Single edits to an antibody Fv modelled against RsbW

The target was the serine/threonine-protein kinase RsbW from Clostridia.

Target sequence: MNSNTVDLHIPGGESMRLVARLATVGYIASAGLTLDEAEDMKIAVAEALGAVGGERLHVQFSTADGAVEIAVVGDGKGRPREEVESEIARYVLRSLADEVEIEENGAGQIGSIRMKKRLSGGA

Starting Fv, with each chain numbered sequentially: VH: EVQLVESGGGVVQPGRSLRLSCAASEFSISKHSMHWVRQAPGKGLEWVALIRYLSGNKYYADSVKGRFTISRDNSKNTLYLQMNSLRAEDTAVYYCARNGPFYTTNYYGMDVWGQGTTVTVSS VL: EIVMTQSPAFMSATPGDKVNISCKASQDIRSRLNWYQQKPGEAAIFIIQEASKLLPGISPRFSGSGYGTDFTLTINNIESEDAAYYFCLQSYDYPYTFGGGTKVEIK

Structure prediction before any mutation:
């Protein structure tokens, strides 16, 4: 099985975060998720892109071992986010992805997020 | 089984350096954040250092900052702790520990520990 | 740095007792508190995540509670195998810090 890895390095502004959301849609369309799984991951990635601070972002897409994995890695250089927004993001991510890892920059600030969704159609 | 094995401990004089290794088996350290924790004789646990796997960011206890460096070699599946300018108070058993992402459950913490390696700093 | 204060430092219990161990943070750490068990001469075992979430394979006699600054580990119907040191760890802000530990002995 070949891993299809795509790395996107972008400025952290809202227009480029929108580009990353659109790239997510395109990547997921080819990944073999069911419609419900794909929708869950689109929402989860949108939340992650909103939650991760940074002047620059690295977004990695990969598919291996029967799962889609998407990571959003910030550079730690952004305005602090409201605590309630971060708490909502954590809740949403954990409800929509099969696995979630959140790296914090300290004091509860979300710095990087990795999300994994397993393909439901295989062994 | 998933295992961590520390090595490189020994008896050294104050001011000297020592490098600890932590070999991982049955999982890839490239996909986990990793910690060092120490325990002085008859004392409690002290968190020493962390390397984050997504960002690569490194964090240290104040007591070792500037003297200790955490690092890893993914090709050898090995975590390191370089300890410079050692002091008597660095005498401890040193454990490496895995931070637990990539489980089928979303547990976060030091889920796998090694058995430790002993460092004694004395003249 | 965030100071974690555990109490008591030592306790002795009888099999069947309910035991409470306190961990207090010097500032609000939300629910970012883990509990570890360590038997003499061994590495620690992860027992409770995020103040209250029991890890798989850990006896349901263990439970945790708290939010903010005051946290409690509870061991119901304590057994001789529960004799150990217990440590809380905050993972809210760097540097991460352990409590001083609580030694639990069983009579």
């Amino acid at each position: 099985m070949n891993s299809n890895t795509v790395d996107l390095h972008i400025p952290g502004g809202e227009s480029m975060r929108l580009v990353a959301r659109l790239a997510t849609v395109g990547y997921i369309a080819s990944a073999g998720l069911t419609l419900d799984e794909a929708e869950d991951m689109k929402i989860a990635v949108a939340e992650a892109l909103g939650a991760v601070g940074g002047e620059r972002l690295h977004v990695q897409f990969s598919t291996a071992d029967g799962a889609v994995e998407i990571a959003v890695v910030g550079d730690g250089k952004g305005r602090p986010r409201e605590e309630v927004e971060s708490e909502i993001a954590r809740y949403v991510l954990r409800s929509l992805a099969d696995e979630v890892e959140i790296e914090e920059n300290g004091a509860g600030q979300i710095g990087s997020i990795r999300m994994k969704k397993r393909l439901s159609g295989g062994a | 089984e998933v295992q961590l094995v520390e090595s490189g401990g020994g008896v050294v004089q104050p001011g000297r350096s020592l490098r600890l290794s932590c070999a991982a088996s049955e999982f890839s350290i490239s996909k986990h954040s990793m910690h060092w924790v120490r325990q002085a004789p008859g004392k409690g646990l002290e968190w020493v250092a962390l390397i984050r796997y997504l960002s690569g960011n490194k964090y240290y206890a104040d007591s070792v900052k500037g003297r200790f460096t955490i690092s890893r070699d993914n090709s050898k599946n090995t975590l390191y702790l370089q300890m410079n300018s050692l002091r008597a108070e660095d005498t401890a058993v040193y454990y490496c520990a895995r931070n637990g992402p990539f489980y089928t459950t979303n547990y976060y913490g030091m889920d796998v520990w090694g058995q430790g390696t002993t460092v004694t700093v004395s003249s | 740095e965030i100071v974690m204060t555990q109490s008591p430092a030592f306790m002795s219990a009888t099999p069947g007792d309910k035991v409470n161990i306190s961990c207090k943070a010097s500032q609000d750490i939300r629910s970012r508190l883990n509990w570890y068990q360590q038997k003499p001469g061994e590495a620690a075992i992860f027992i409770i995540q995020e103040a209250s979430k029991l890890l798989p394979g850990i006896s349901p006699r263990f439970s945790g509670s708290g939010y903010g600054t005051d946290f409690t580990l509870t061991i119901n119907n304590i057994e001789s195998e529960d004799a150990a040191y217990y440590f809380c760890l905050q993972s809210y802000d760097y540097p991460y810090t352990f409590g001083g530990g609580t030694k639990v002995e069983i009579k």

All structures and outcomes below were computed, and none was checked by experiment.

The first mutant, heavy-chain Phe102His in CDR-H3, was far inferior by the score to the starting design, which served as the baseline. Phe102 had packed against target Arg114, on a strand, whereas histidine only grazed target Glu99. A smaller, more polar ring was probably a poorer partner for the long arginine side chain.

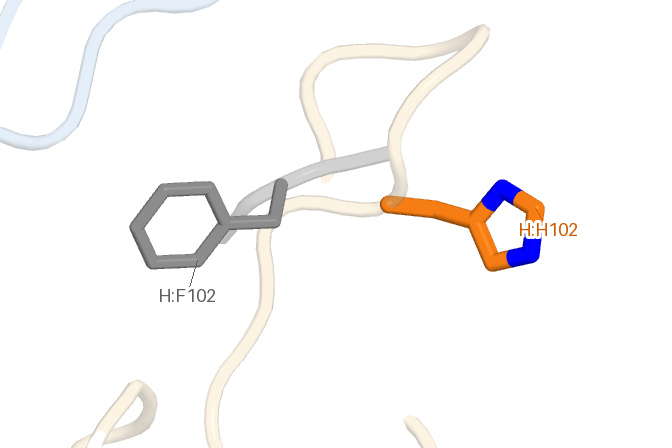
Heavy-chain Phe102His, with the old binder laid onto the new pose and no target residue near enough to draw; close-ups show the old side chain in gray, the new in orange and target residues in blue. Only one of the repeated predictions is pictured each time, with dashes for its possible hydrogen bonds; some don't hold up in repeat predictions, and the text doesn't count them.

Light-chain Arg32Leu, in CDR-L1, was predicted to diminish binding sharply. Arg32 had formed a salt bridge with target Glu104, despite lying near the like-charged target Arg90. The mutant could not be placed reliably, which suggested that the ion pair was worth more than relief from that repulsion.

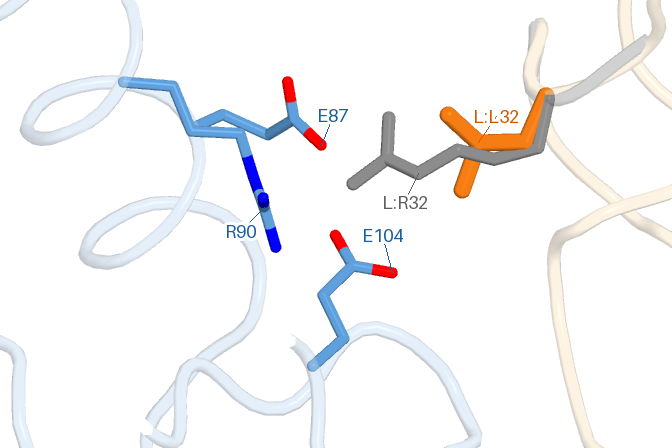
Light-chain Arg32Leu laid onto the baseline pose, with target Glu87, Arg90 and Glu104.

With light-chain Arg32Phe, predicted affinity fell steeply. An aromatic ring can stack against an arginine such as target Arg90, but it offers no charge to target Glu104. No dependable binding mode emerged, so bulk did not appear to substitute for the salt bridge.

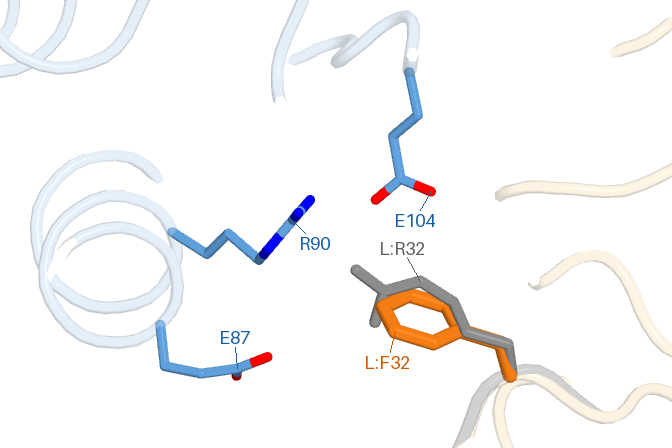
Light-chain Arg32Phe laid onto the baseline pose, with target Glu87, Arg90 and Glu104.

Light-chain Tyr94Ser, in CDR-L3, gave a large predicted loss. The tyrosine had hydrogen-bonded to the backbone of target Glu104 and lain against Asn105 and Gly106 at the end of that strand. The mutant's pose was uncertain; serine kept a hydroxyl but presumably lacked the reach and the flat packing surface.

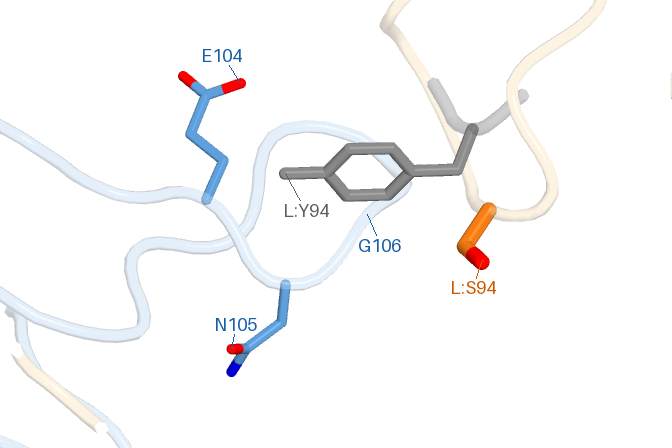
Light-chain Tyr94Ser, with target Glu104, Asn105 and Gly106.

Light-chain Arg32Asn underperformed the baseline in silico by a wide margin and yielded no trustworthy pose. Asparagine can donate hydrogen bonds, but it is short and neutral, so polarity alone seemed unable to replace the pairing with target Glu104.

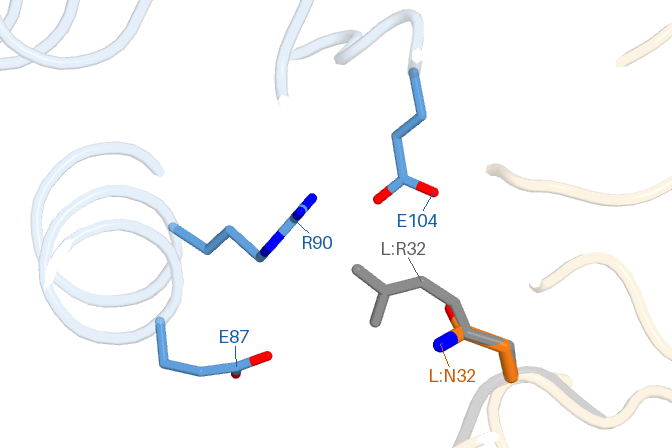
Light-chain Arg32Asn laid onto the baseline pose, with target Glu87, Arg90 and Glu104.

Heavy-chain Ser55Gln, in CDR-H2, was predicted to diminish binding greatly. Ser55 had hydrogen-bonded to target Glu103 through both its backbone and its side chain, an arrangement well suited to holding a carboxylate close to a loop. The mutant's placement was unresolved, but the longer glutamine may have overshot that geometry or crowded the site.

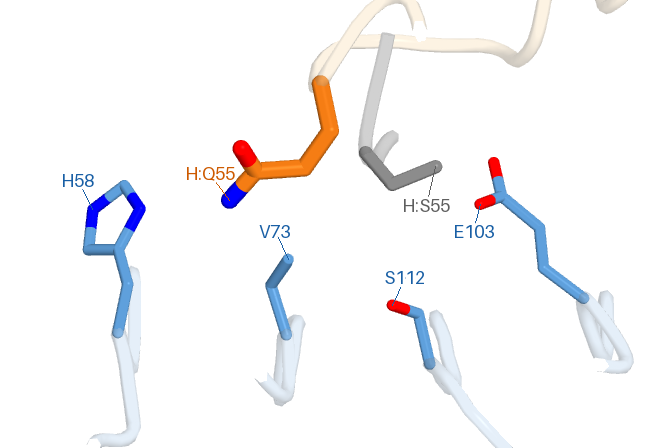
Heavy-chain Ser55Gln laid onto the baseline pose, with target His58, Val73, Glu103 and Ser112.

Heavy-chain Tyr53Pro, in the same loop, left predicted affinity about unchanged and was not kept. Tyr53 had packed on target Glu101, hydrogen-bonded to Arg114 and bound Glu103 through its backbone. Proline merely brushed the glutamates, while neighbouring heavy-chain Leu54 gained packing on target Ile113. Either the tyrosine had contributed little or this new packing offset its removal.

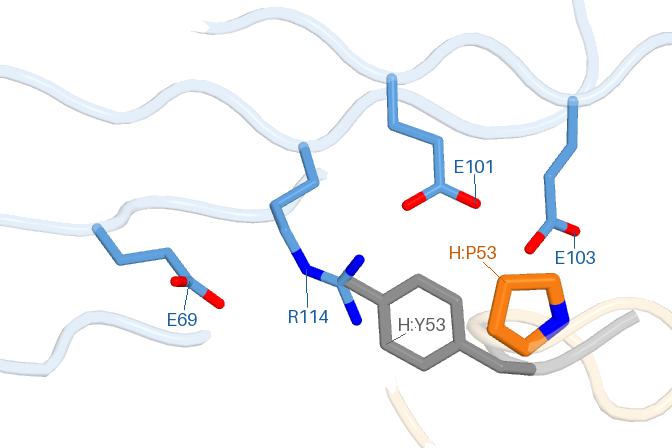
Heavy-chain Tyr53Pro, with target Glu69, Glu101, Glu103 and Arg114.

Light-chain Glu50Val, in CDR-L2, was roughly level with the baseline by the score and was also set aside. The salt bridge from Glu50 to Arg94, on a target helix, disappeared, and valine made no lasting contact. That ion pair therefore seemed dispensable, perhaps because water competed well for both charges.

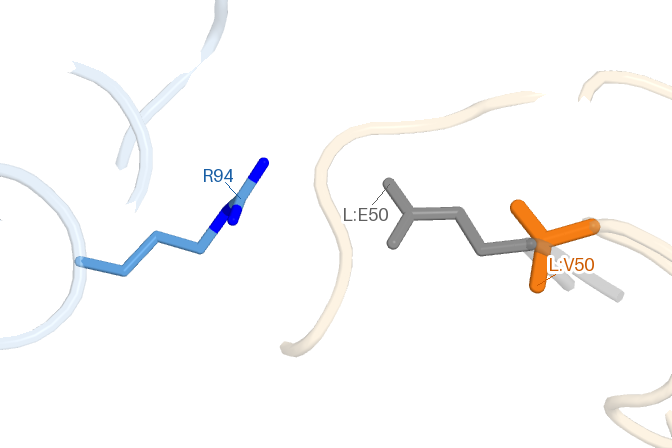
Light-chain Glu50Val, with target Arg94.

For heavy-chain Tyr108Lys, in CDR-H3, predicted affinity fell. Tyr108 had packed on target Glu101, and lysine preserved that packing while adding a salt bridge to the same residue. The contacts thus did not explain the loss, although the cost of desolvating a flexible, charged side chain may have outweighed the bridge.

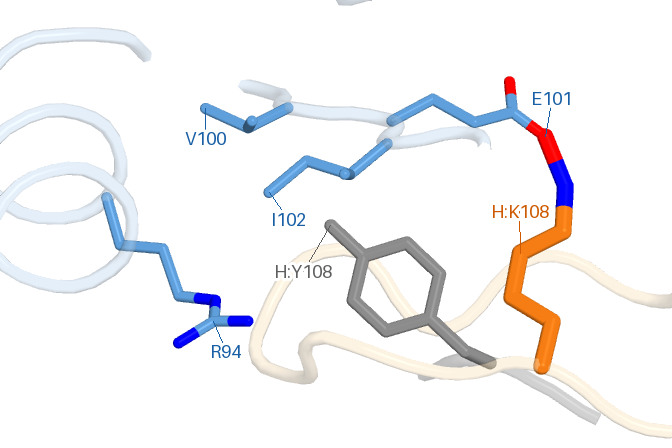
Heavy-chain Tyr108Lys, with target Arg94, Val100, Glu101 and Ile102.

Light-chain Tyr92His, in CDR-L3, was markedly inferior by the score. Tyr92 had packed on Ala107 and Gly108 in a target loop, and both its main chain and its side chain had hydrogen-bonded to the Ala107 backbone. The mutant had no reliable pose. Histidine could in principle have kept the main-chain bond, so the loss pointed to the tyrosine's larger ring or its hydroxyl.

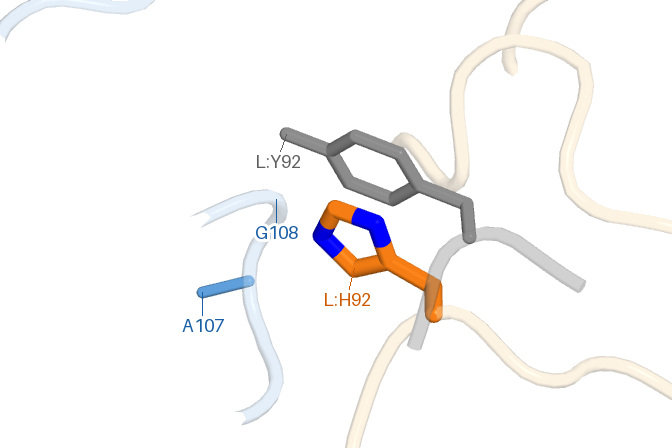
Light-chain Tyr92His, with target Ala107 and Gly108.

Heavy-chain Tyr108Ile brought neither a clear predicted gain nor a loss, and the baseline stood. Isoleucine gave up the packing on target Glu101 and found no steady replacement. This implied that the tyrosine's contact was minor, and that lysine had imposed a penalty of its own.

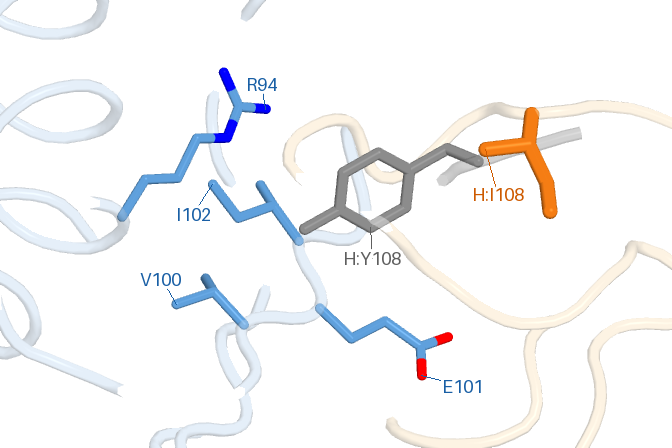
Heavy-chain Tyr108Ile, with target Arg94, Val100, Glu101 and Ile102.

Light-chain Arg32Ser produced a large predicted loss, and the complex could not be modelled with confidence. Serine was too short and lacked the charge to reproduce the bridge to target Glu104. Aliphatic, aromatic, amide and small hydroxyl side chains had now all fared alike here, consistent with a need for a long cation.

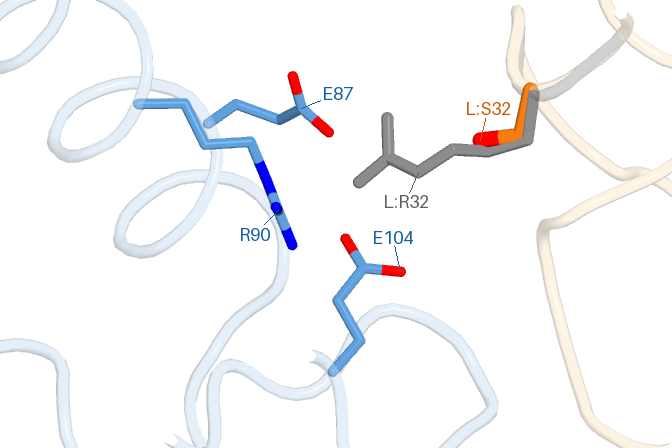
Light-chain Arg32Ser laid onto the baseline pose, with target Glu87, Arg90 and Glu104.

Heavy-chain Tyr53Arg outperformed the baseline in silico and was carried forward as the new baseline. Where tyrosine had packed on target Glu101, arginine formed salt bridges with Glu101 and Glu69, and it retained the backbone hydrogen bond to Glu103. The hydrogen bond to target Arg114 gave way to packing, with the like charges close together. Heavy-chain Leu54 again gained packing on target Ile113, but it had done so with proline to no net benefit. Charge complementarity with the glutamates was therefore the likelier source of the improvement.

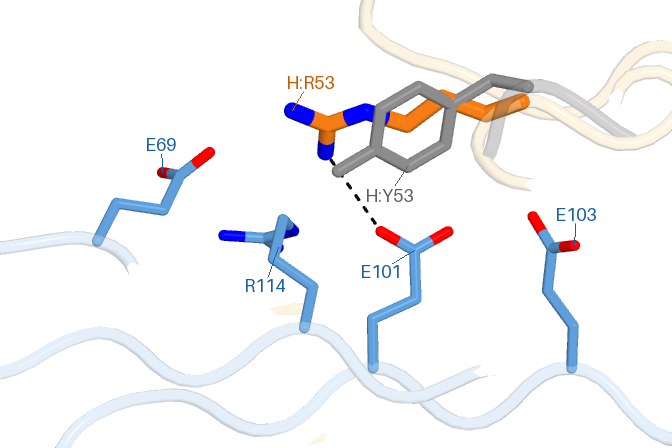
Heavy-chain Tyr53Arg, with target Glu69, Glu101, Glu103 and Arg114.

Light-chain Tyr92Pro, made on this baseline, was predicted to diminish binding and was dropped. The hydrogen bonds and packing with target Ala107 vanished, leaving only glancing contact with Glu104 and Gly106, and light-chain Arg30 stopped packing on target Glu83. Proline has neither a backbone NH nor an aromatic ring, so this result, like that for histidine, suggested that the target loop was better served by tyrosine.

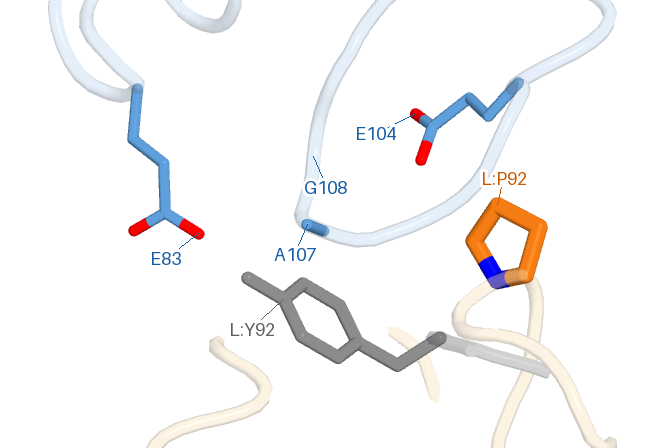
Light-chain Tyr92Pro, with target Glu83, Glu104, Ala107 and Gly108.

Heavy-chain Arg52Trp, in CDR-H2, was predicted to boost binding over the Tyr53Arg baseline and was retained. Arg52 had packed on target Glu103 without forming a salt bridge. Tryptophan packed on both Glu103 and Glu104 and hydrogen-bonded to the Glu104 backbone, so a broad ring with an NH donor apparently suited this strand better than an unpaired charge. Elsewhere, heavy-chain Leu54 gained packing on target Glu101 and lost it on Ile113, and light-chain Tyr92 came to rest against target Glu83. Heavy-chain Arg53 lost its bridge to target Glu69 and its packing on Arg114, which hinted that Glu101 was its more important partner.

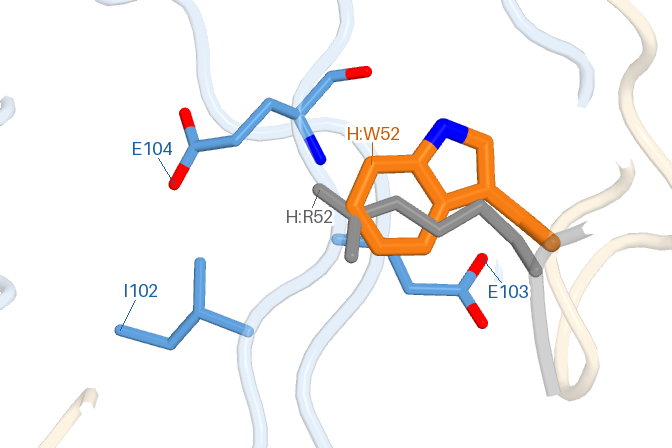
Heavy-chain Arg52Trp, with target Ile102, Glu103 and Glu104.

The best design overall carried heavy-chain Arg52Trp/Tyr53Arg and the original light chain. It was far superior to the starting design by the score, and its interface was predicted with confidence.

Final Fv: VH: EVQLVESGGGVVQPGRSLRLSCAASEFSISKHSMHWVRQAPGKGLEWVALIWRLSGNKYYADSVKGRFTISRDNSKNTLYLQMNSLRAEDTAVYYCARNGPFYTTNYYGMDVWGQGTTVTVSS VL: EIVMTQSPAFMSATPGDKVNISCKASQDIRSRLNWYQQKPGEAAIFIIQEASKLLPGISPRFSGSGYGTDFTLTINNIESEDAAYYFCLQSYDYPYTFGGGTKVEIK

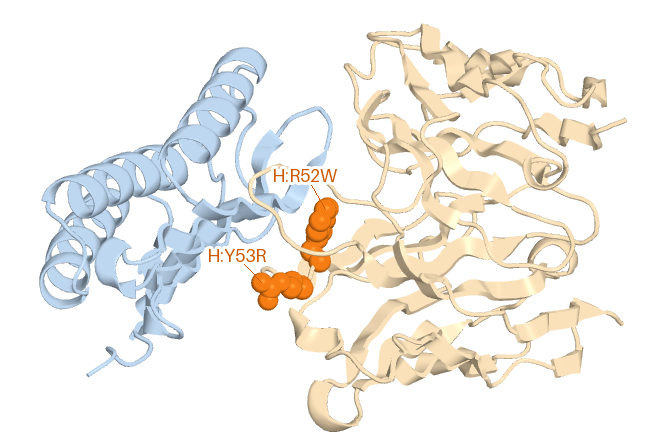
The final complex, with the target in pale blue, the binder in pale orange and the side chains that differ from the start as orange spheres.

Taken together, the predictions favored a binder that gripped the target's acidic strand from Glu101 to Gly106 and the loop just beyond it. In the heavy chain, they favored tryptophan at 52 for packing and a backbone hydrogen bond, arginine at 53 to pair with target Glu101, a small hydroxyl at 55 for Glu103, and phenylalanine at 102 against Arg114. In the light chain, they favored arginine at 32, which bridged to target Glu87 as well as Glu104 in the final model, and tyrosines at 92 and 94 to pack along the target and hydrogen-bond to its backbone. Light-chain 50 and heavy-chain 108 each tolerated a branched hydrophobic residue.

The predictions disfavored removing the charge at light-chain 32, shrinking the aromatics at light-chain 92 and 94 or heavy-chain 102, and lengthening heavy-chain Ser55. Positive charge was not favored everywhere on this acidic surface: lysine at heavy-chain 108 lowered predicted affinity despite forming a salt bridge, and tryptophan was preferred to arginine at heavy-chain 52.